Student: The target is a DUF3168 domain-containing protein from Moraxella: MNLGQQLYPILSPLVGGRVFPMQRWEGADSANPYIIYSKVSSIPDNTMDGFSGHEYVRVQIDIYHEDYDELDALAIQVIDAISTGIPLSEFLNRQELPDDDTGLYRQSMDWQLWTST

The starting design is an 86-residue minibinder: MSEKEKLLEKLEKQVEELKELAKEIEELSGPDSEIATDVLITEQFATNQFEQIKENGASEEKIKRVYNLFQIQIDFLKDQLEKLSQ

The two are predicted to dock like this:
Amino acid sequence: MNLGQQLYPILSPLVGGRVFPMQRWEGADSANPYIIYSKVSSIPDNTMDGFSGHEYVRVQIDIYHEDYDELDALAIQVIDAISTGIPLSEFLNRQELPDDDTGLYRQSMDWQLWTST
Amino acid sequence: MSEKEKLLEKLEKQVEELKELAKEIEELSGPDSEIATDVLITEQFATNQFEQIKENGASEEKIKRVYNLFQIQIDFLKDQLEKLSQ
């Protein structure tokens, strides 16, 4: 399963299906909370026999919510869900960020995942 | 029956439930719909994870976490099915 196929079953139940790559486009479900994921970089997992068919992917996951405390609870659920659902997942950090464009509370997370292409 | 065996039995029932929900959603929405594709991927993800646990084993703690994940997935599919049935 590629990155989106792995993340969608894990993340969509937490946010009513509102999981989007890169940005939430116009016409998409505008309700909250929602999640954005972005592939920041990837490094192929190569063996002595060549490309393994997997990559080490750095992924940024942004979570948006109207309520500060519920956002923090959602972030913990996301961390638990990814750690449970994706083998060899590595949670790197999370931080609270201001979001001047939406008026929502935001947390950003960095992950390193081992995933198939 | 041990606690781990009880949990594994619950996981098996959850995977069966996900398969039934995915089938019902596909029947209502059509096999080529976006929602049918999404729920099929969700069911296949859960099936694959359960098969990995059966083949490779897992700690009781891991099985409890997977149980919670599968329940969240079940609840989501039930909500989707309810919306389609209105």
């Amino acid at each position: 399963m590629n990155l989106g196929q792995q993340l969608y079953p894990i993340l969509s139940p937490l946010v009513g299906g509102r999981v989007f790559p890169m940005q939430r486009w116009e016409g998409a479900d505008s309700a909250n909370p929602y999640i954005i994921y972005s592939k920041v970089s990837s490094i192929p997992d190569n063996t002595m026999d060549g490309f393994s068919g997997h990559e080490y992917v750095r992924v940024q996951i942004d979570i948006y919510h109207e309520d500060y405390d519920e956002l923090d609870a959602l972030a913990i659920q996301v961390i638990d869900a990814i750690s449970t659902g994706i083998p060899l997942s590595e949670f790197l950090n999370r931080q609270e960020l201001p979001d001047d464009d939406t008026g929502l509370y935001r947390q950003s997370m960095d992950w390193q995942l081992w995933t198939s292409t | 029956m041990s606690e781990k065996e009880k949990l594994l039995e619950k996981l098996e029932k959850q995977v069966e439930e996900l398969k039934e929900l995915a089938k019902e959603i596909e029947e209502l929405s059509g096999p080529d719909s976006e929602i049918a594709t999404d729920v099929l991927i969700t069911e296949q993800f859960a099936t694959n994870q359960f098969e990995q646990i059966k083949e490779n084993g897992a700690s009781e703690e891991k099985i409890k976490r997977v149980y919670n994940l599968f329940q969240i997935q079940i609840d989501f599919l039930k909500d989707q099915l309810e919306k389609l049935s209105q």

Where do they meet?

Tutor: Binder helices 2 and 3 cover a largely helical patch. Binder Phe45 lies against target Met1, Pro9, Ile10 and Gly85, while binder Phe76 covers target Ser12, Pro13, Gly16 and Gly17. Several other side chains gather around target Thr84. All structures and binding changes here are computed predictions, not measurements.

Student: What does the first binder mutation, p.Ile72Phe, do?

Tutor: The modelled interface deteriorates sharply. Ile72 rests on target Pro13, and with phenylalanine the binder has no reliable placement. The aromatic ring is probably too bulky here.

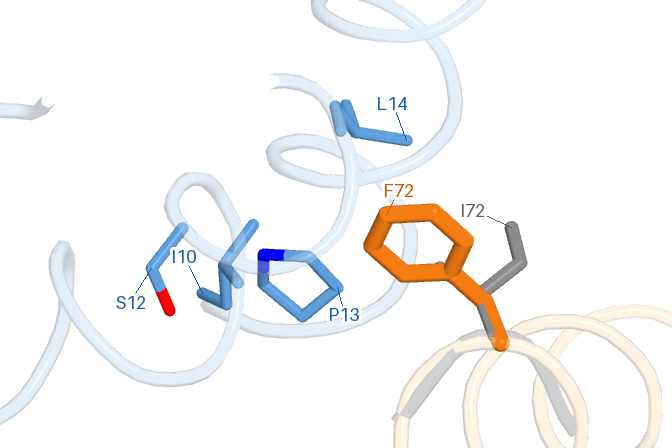
Binder p.Ile72Phe overlaid on the earlier pose, with the old side chain gray, the new orange, and target Ile10, Ser12, Pro13 and Leu14 blue. Each close-up shows one of several predicted models, with close polar atoms joined by dashes; only those that persist from model to model count as bonds in the text.

Student: And p.Gln49Phe + p.Val66Tyr?

Tutor: Again the modelled interface deteriorates greatly. Gln49 hydrogen-bonds to the backbone of target Thr84, a residue Val66 only grazes. The variant's position is uncertain; two new rings may crowd that spot.

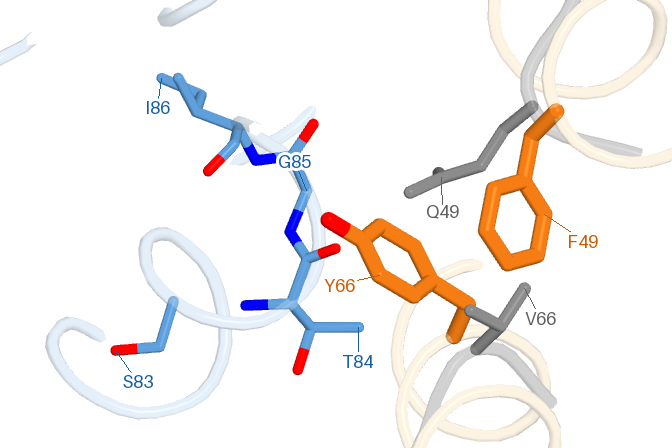
Binder p.Gln49Phe + p.Val66Tyr overlaid on the earlier pose, near target Thr84 and Gly85.

Student: What about p.Asp38Asn + p.Arg65Lys?

Tutor: The modelled interface improves greatly, making this the parent sequence for subsequent steps. Asn38 keeps its packing against target Tyr8 and adds a hydrogen bond to it. Lys65 still touches target Thr84 but, in this model, lacks arginine's salt bridge to target Asp80. A neutral amide, able to donate and accept hydrogen bonds, may suit the tyrosine, though neither mutation is isolated.

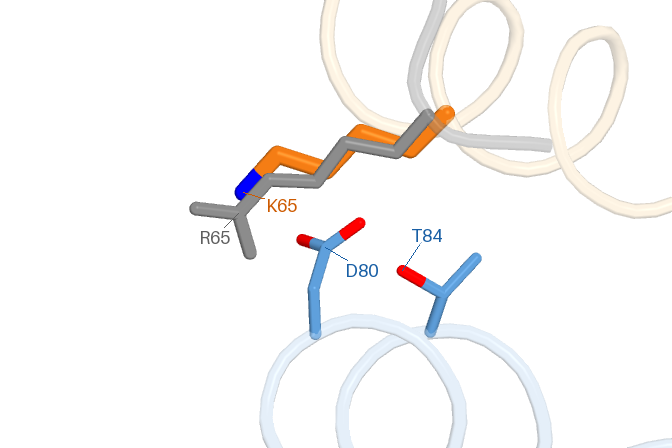
Binder p.Arg65Lys beside target Asp80 and Thr84.

Student: How does p.Phe45Val + p.Phe76Gln fare?

Tutor: It brings a large deterioration of the modelled interface. Both rings cover broad stretches of target, and without them no dependable pose emerges. Small valine and polar glutamine presumably cannot replace that packing.

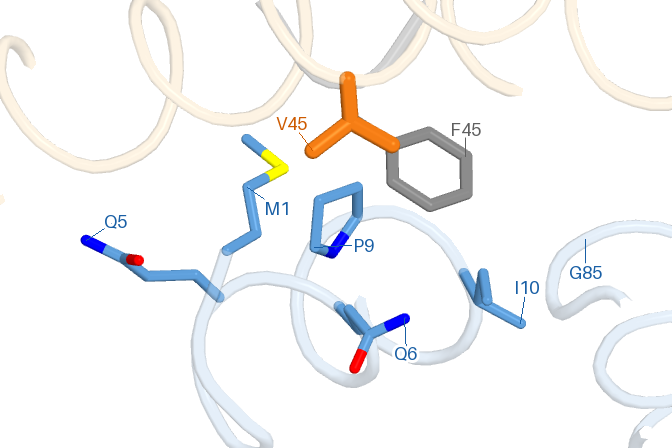
Binder p.Phe45Val overlaid on the earlier pose, near target Met1, Pro9 and Ile10.

Student: And p.Ile41Leu + p.Phe45Val + p.Gln49Asn + p.Phe76Leu?

Tutor: The modelled interface deteriorates severely, leaving the docking uncertain. Both rings go again, while the residues contacting target Gln5 and the Thr84 backbone change too. Hydrophobicity without the matching shape may be insufficient.

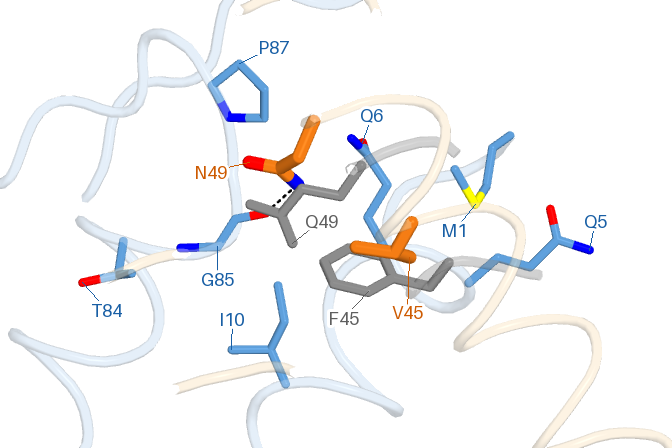
Binder p.Phe45Val + p.Gln49Asn near target Met1, Ile10 and Thr84.

Student: What happens with p.Thr42Val + p.Phe45Tyr + p.Gln73Asn + p.Ser85Gln?

Tutor: The modelled interface deteriorates steeply, with no trustworthy pose. In the parent, Thr42 and Phe45 touch target Pro9, Gln73 hydrogen-bonds to its backbone, and binder Ser85 makes no lasting contact. Asparagine might fall short, or tyrosine's hydroxyl might fit poorly.

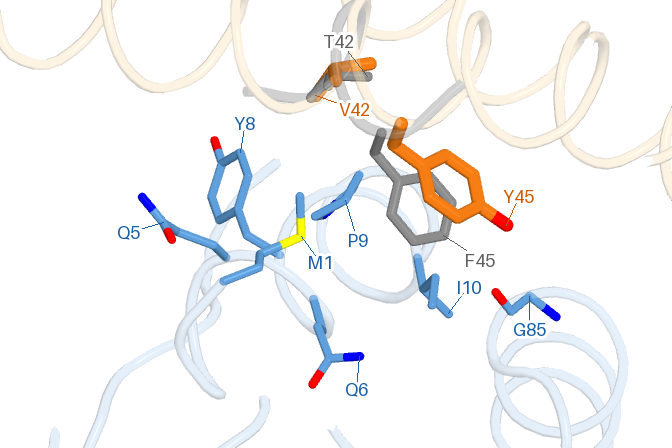
Binder p.Thr42Val + p.Phe45Tyr near target Tyr8, Pro9 and Ile10.

Student: And p.Lys65Ile + p.Ile72Val?

Tutor: Here the modelled interface deteriorates heavily. The original residues lean on target Thr84 and Pro13, respectively. The variant cannot be placed reliably, so the contacts don't reveal which mutation matters.

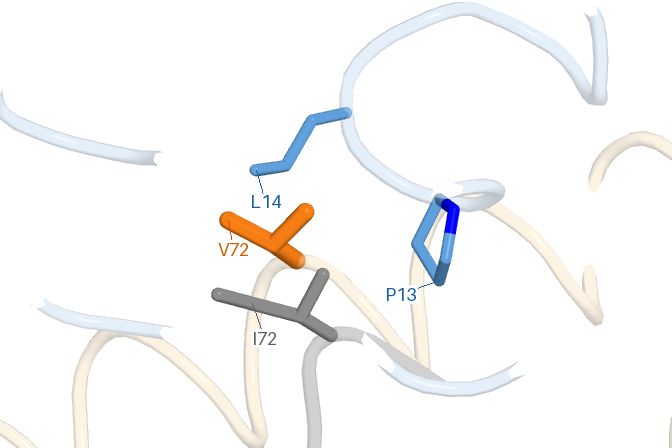
Binder p.Ile72Val beside target Pro13 and Leu14.

Student: What does p.Ile41Leu + p.Gln44Met do?

Tutor: It makes the modelled interface deteriorate sharply. Yet Leu41 still meets target Gln5 and Pro9, and Met44 brushes target Met1 as glutamine does. The contacts leave this loss unexplained.

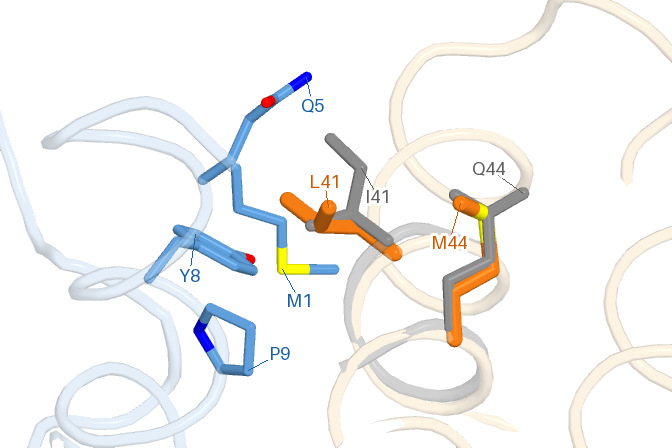
Binder p.Ile41Leu + p.Gln44Met near target Met1, Gln5 and Pro9.

Student: How about p.Lys19Arg + p.Phe45Tyr + p.Thr47Ala + p.Gln73Phe?

Tutor: The modelled interface deteriorates greatly, and no clear pose remains. Binder Lys19 and Thr47 have no consistent target partners, so suspicion falls on the other two positions. Phenylalanine's side chain cannot reproduce Gln73's hydrogen bond to target Pro9.

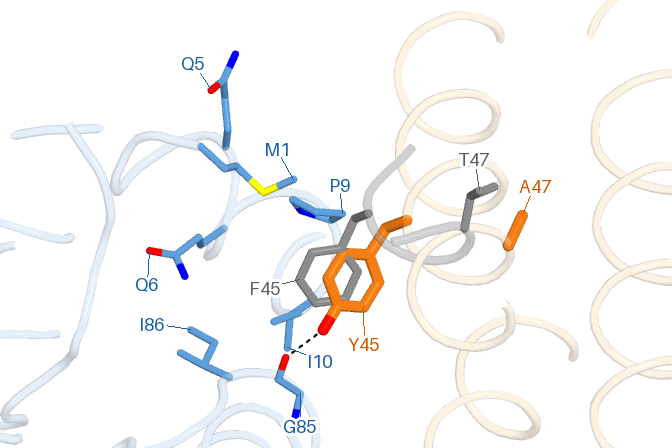
Binder p.Phe45Tyr + p.Thr47Ala with target Met1, Pro9 and Gly85.

Student: And p.Gln49Leu?

Tutor: The modelled interface improves, and this becomes the parent sequence. The hydrogen bond to target Thr84's backbone disappears, and leucine only skims target Thr84 and Gly85. That bond appears dispensable. A modest nonpolar side chain may cost less to shield from water, but such light contacts hardly explain the gain.

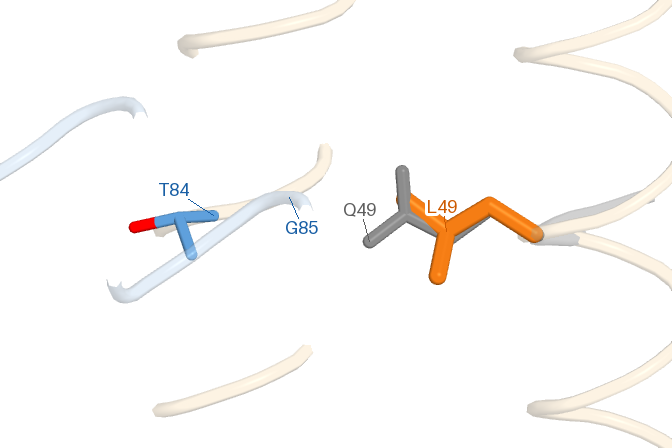
Binder p.Gln49Leu beside target Thr84 and Gly85.

Student: What about p.Ile72Ala?

Tutor: The modelled interface holds about level, so the parent stays. Alanine still reaches target Pro13, suggesting this position accepts trimming more readily than added bulk.

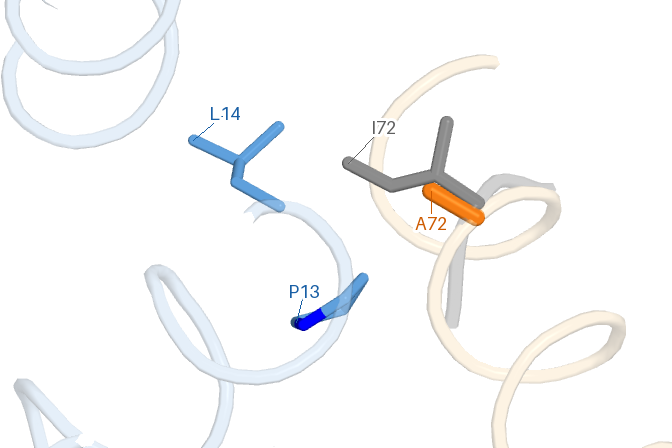
Binder p.Ile72Ala beside target Pro13 and Leu14.

Student: And p.Thr42Ile?

Tutor: This step leaves the modelled interface essentially unchanged and isn't kept. Isoleucine retains the contact with target Pro9 and adds target Tyr8, but extra packing need not strengthen predicted binding.

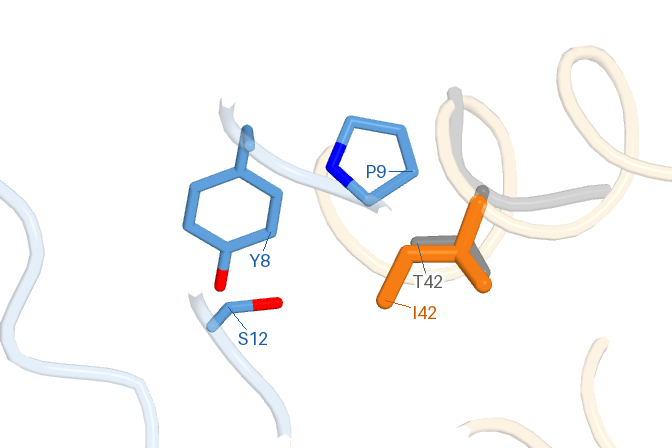
Binder p.Thr42Ile beside target Tyr8, Pro9 and Ser12.

Student: How does p.Phe76Tyr fare?

Tutor: The modelled interface deteriorates. Tyrosine still covers target Ser12, Pro13 and Gly16 and now hydrogen-bonds to target Gly17's backbone; binder Lys62 also gains a bond to target Ser83's backbone. Those additions don't account for a loss, though taking the hydroxyl out of water may cost more than its bond repays.

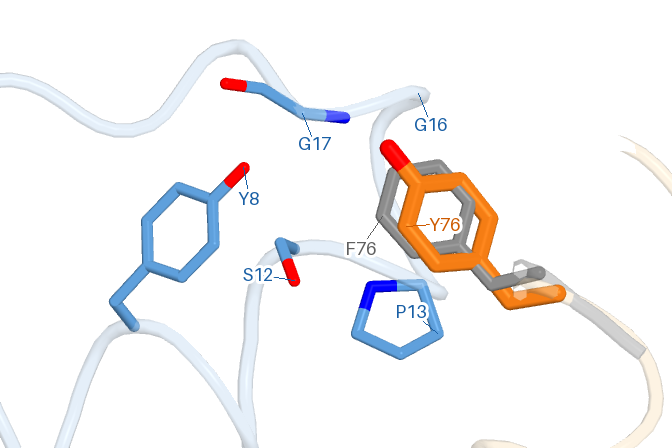
Binder p.Phe76Tyr beside target Ser12, Pro13, Gly16 and Gly17.

Student: And p.Thr42Ile + p.Lys78Arg?

Tutor: There is little change in the modelled interface, and the parent stands. Ile42 again adds target Tyr8 to its Pro9 contact, while neither lysine nor arginine at binder position 78 steadily engages the target.

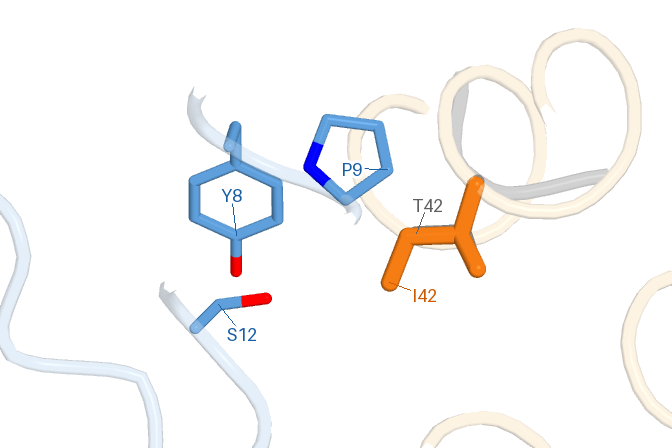
Binder p.Thr42Ile with target Tyr8, Pro9 and Ser12.

Student: What follows from p.Phe45Tyr + p.Ile72Ser?

Tutor: The modelled interface deteriorates severely, with no convincing placement. Both mutations put hydroxyls where the parent makes nonpolar contacts, Phe45 with target Pro9 and Ile10, and Ile72 with target Pro13. The added polarity may be unwelcome.

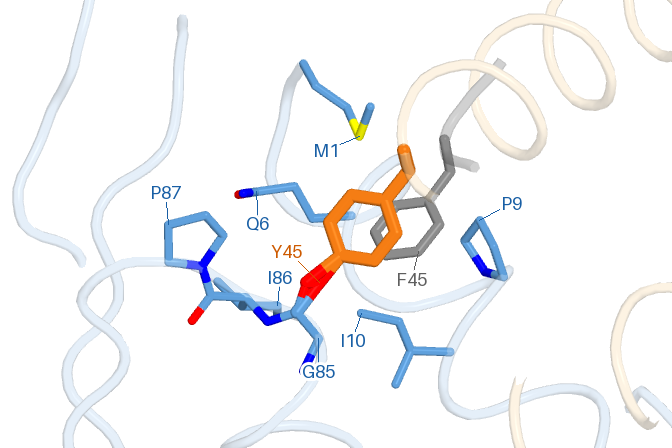
Binder p.Phe45Tyr near target Met1, Pro9, Ile10 and Gly85.

Student: And p.Lys62Leu?

Tutor: The modelled interface stays about the same, so lysine remains. Leucine gives up the hydrogen bond to target Thr84's backbone and just grazes target Thr84 and Pro87. Binder Leu49 gains packing against that proline, while binder Phe76 loses target Gly17; these shifts may cancel.

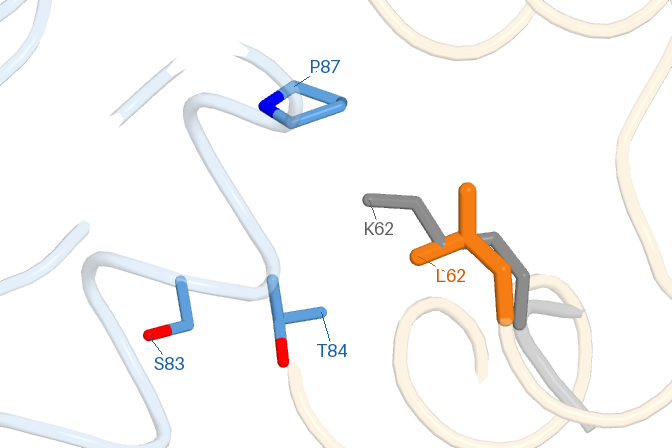
Binder p.Lys62Leu near target Ser83, Thr84 and Pro87.

Student: What about p.Asn38Asp + p.Phe45Tyr?

Tutor: The modelled interface deteriorates greatly, and the binder docks differently. Residue 38 leaves target Tyr8 to touch target Pro21 and hydrogen-bond to target Tyr37. Residue 45 abandons its usual patch for target Phe20 and Trp25. Together, the mutations seem to disfavor the original arrangement.

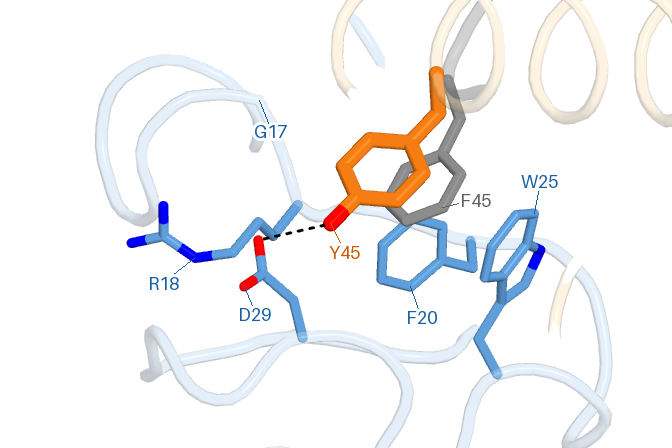
Binder p.Phe45Tyr near target Phe20 and Trp25, with the parent overlaid on the variant's pose.

Student: And p.Ser29Ala + p.Thr42Ile + p.Glu43His + p.Ile72Ala?

Tutor: With these, the modelled interface improves, giving a new parent sequence. Ile42 adds target Tyr8 alongside Pro9, and Ala72 keeps target Pro13, but each was neutral alone. Binder positions 29 and 43 have no persistent target contact before or after. The gain could be indirect or combined; the contacts don't settle it.

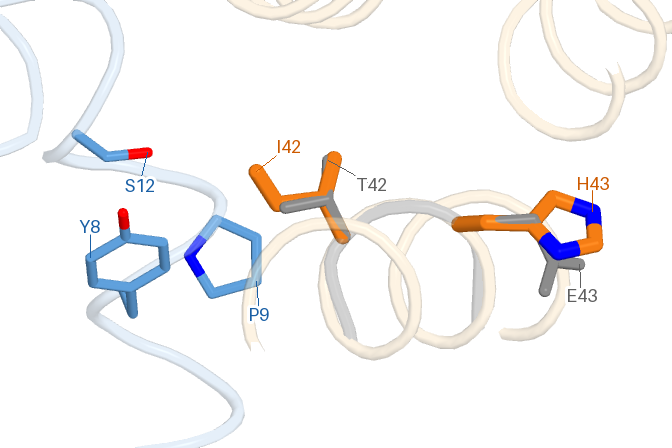
Binder p.Thr42Ile + p.Glu43His with target Tyr8, Pro9 and Ser12.

Student: How does p.Gln44Glu + p.Phe45Tyr + p.Ala72Gly + p.Gln73Tyr fare?

Tutor: The modelled interface deteriorates sharply, and the pose becomes unreliable. In the parent, these residues touch target Met1, Pro9 and Pro13, among others. Glycine may loosen the helix, while the tyrosines may disturb the packing and backbone hydrogen bond at target Pro9.

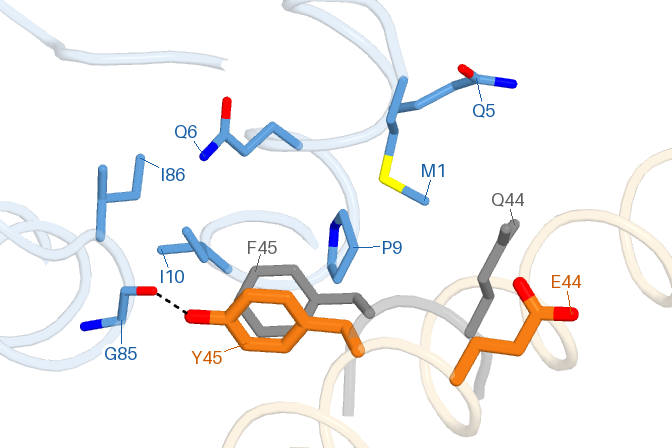
Binder p.Gln44Glu + p.Phe45Tyr near target Met1, Gln6 and Pro9.

Student: Which design comes out best overall?

Tutor: The parent sequence from step 18: MSEKEKLLEKLEKQVEELKELAKEIEELAGPDSEIATNVLIIHQFATNLFEQIKENGASEEKIKKVYNLFQAQIDFLKDQLEKLSQ

It carries p.Ser29Ala + p.Asp38Asn + p.Thr42Ile + p.Glu43His + p.Gln49Leu + p.Arg65Lys + p.Ile72Ala. Its interface is confidently predicted and greatly improved over the start. In this model, binder Lys65 does form the salt bridge with target Asp80.

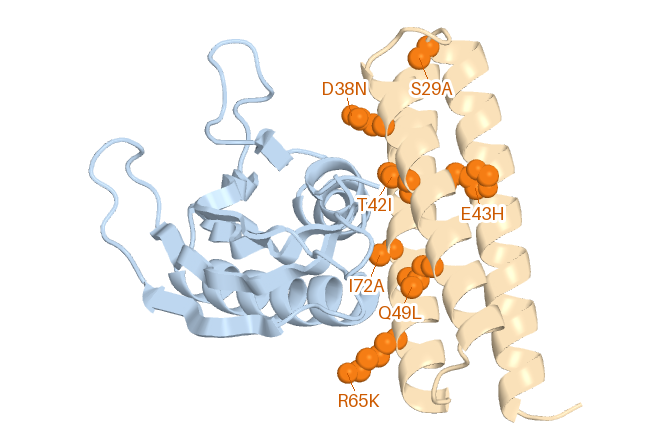
The final complex, with the target pale blue, the binder pale orange and side chains differing from the start as orange spheres.

Student: So what does this target want from a binder?

Tutor: The predictions favor nonpolar packing around target Pro9 and Pro13, carried by binder Phe45 and Phe76 and supported by Ile41, threonine or isoleucine at 42, and alanine or isoleucine at 72. Binder amides Asn38 and Gln73 supply hydrogen bonds to target Tyr8 and the Pro9 backbone. Around target Thr84, the favored binder has Leu49, Lys65 and Leu69, with lysine or leucine at 62.

They disfavor phenylalanine at binder position 72, tyrosine at 76, and the pair p.Ile41Leu + p.Gln44Met. Every variant replacing binder Phe45 or Gln73 also fares far worse, though always with other mutations present, so keeping both is the cautious reading.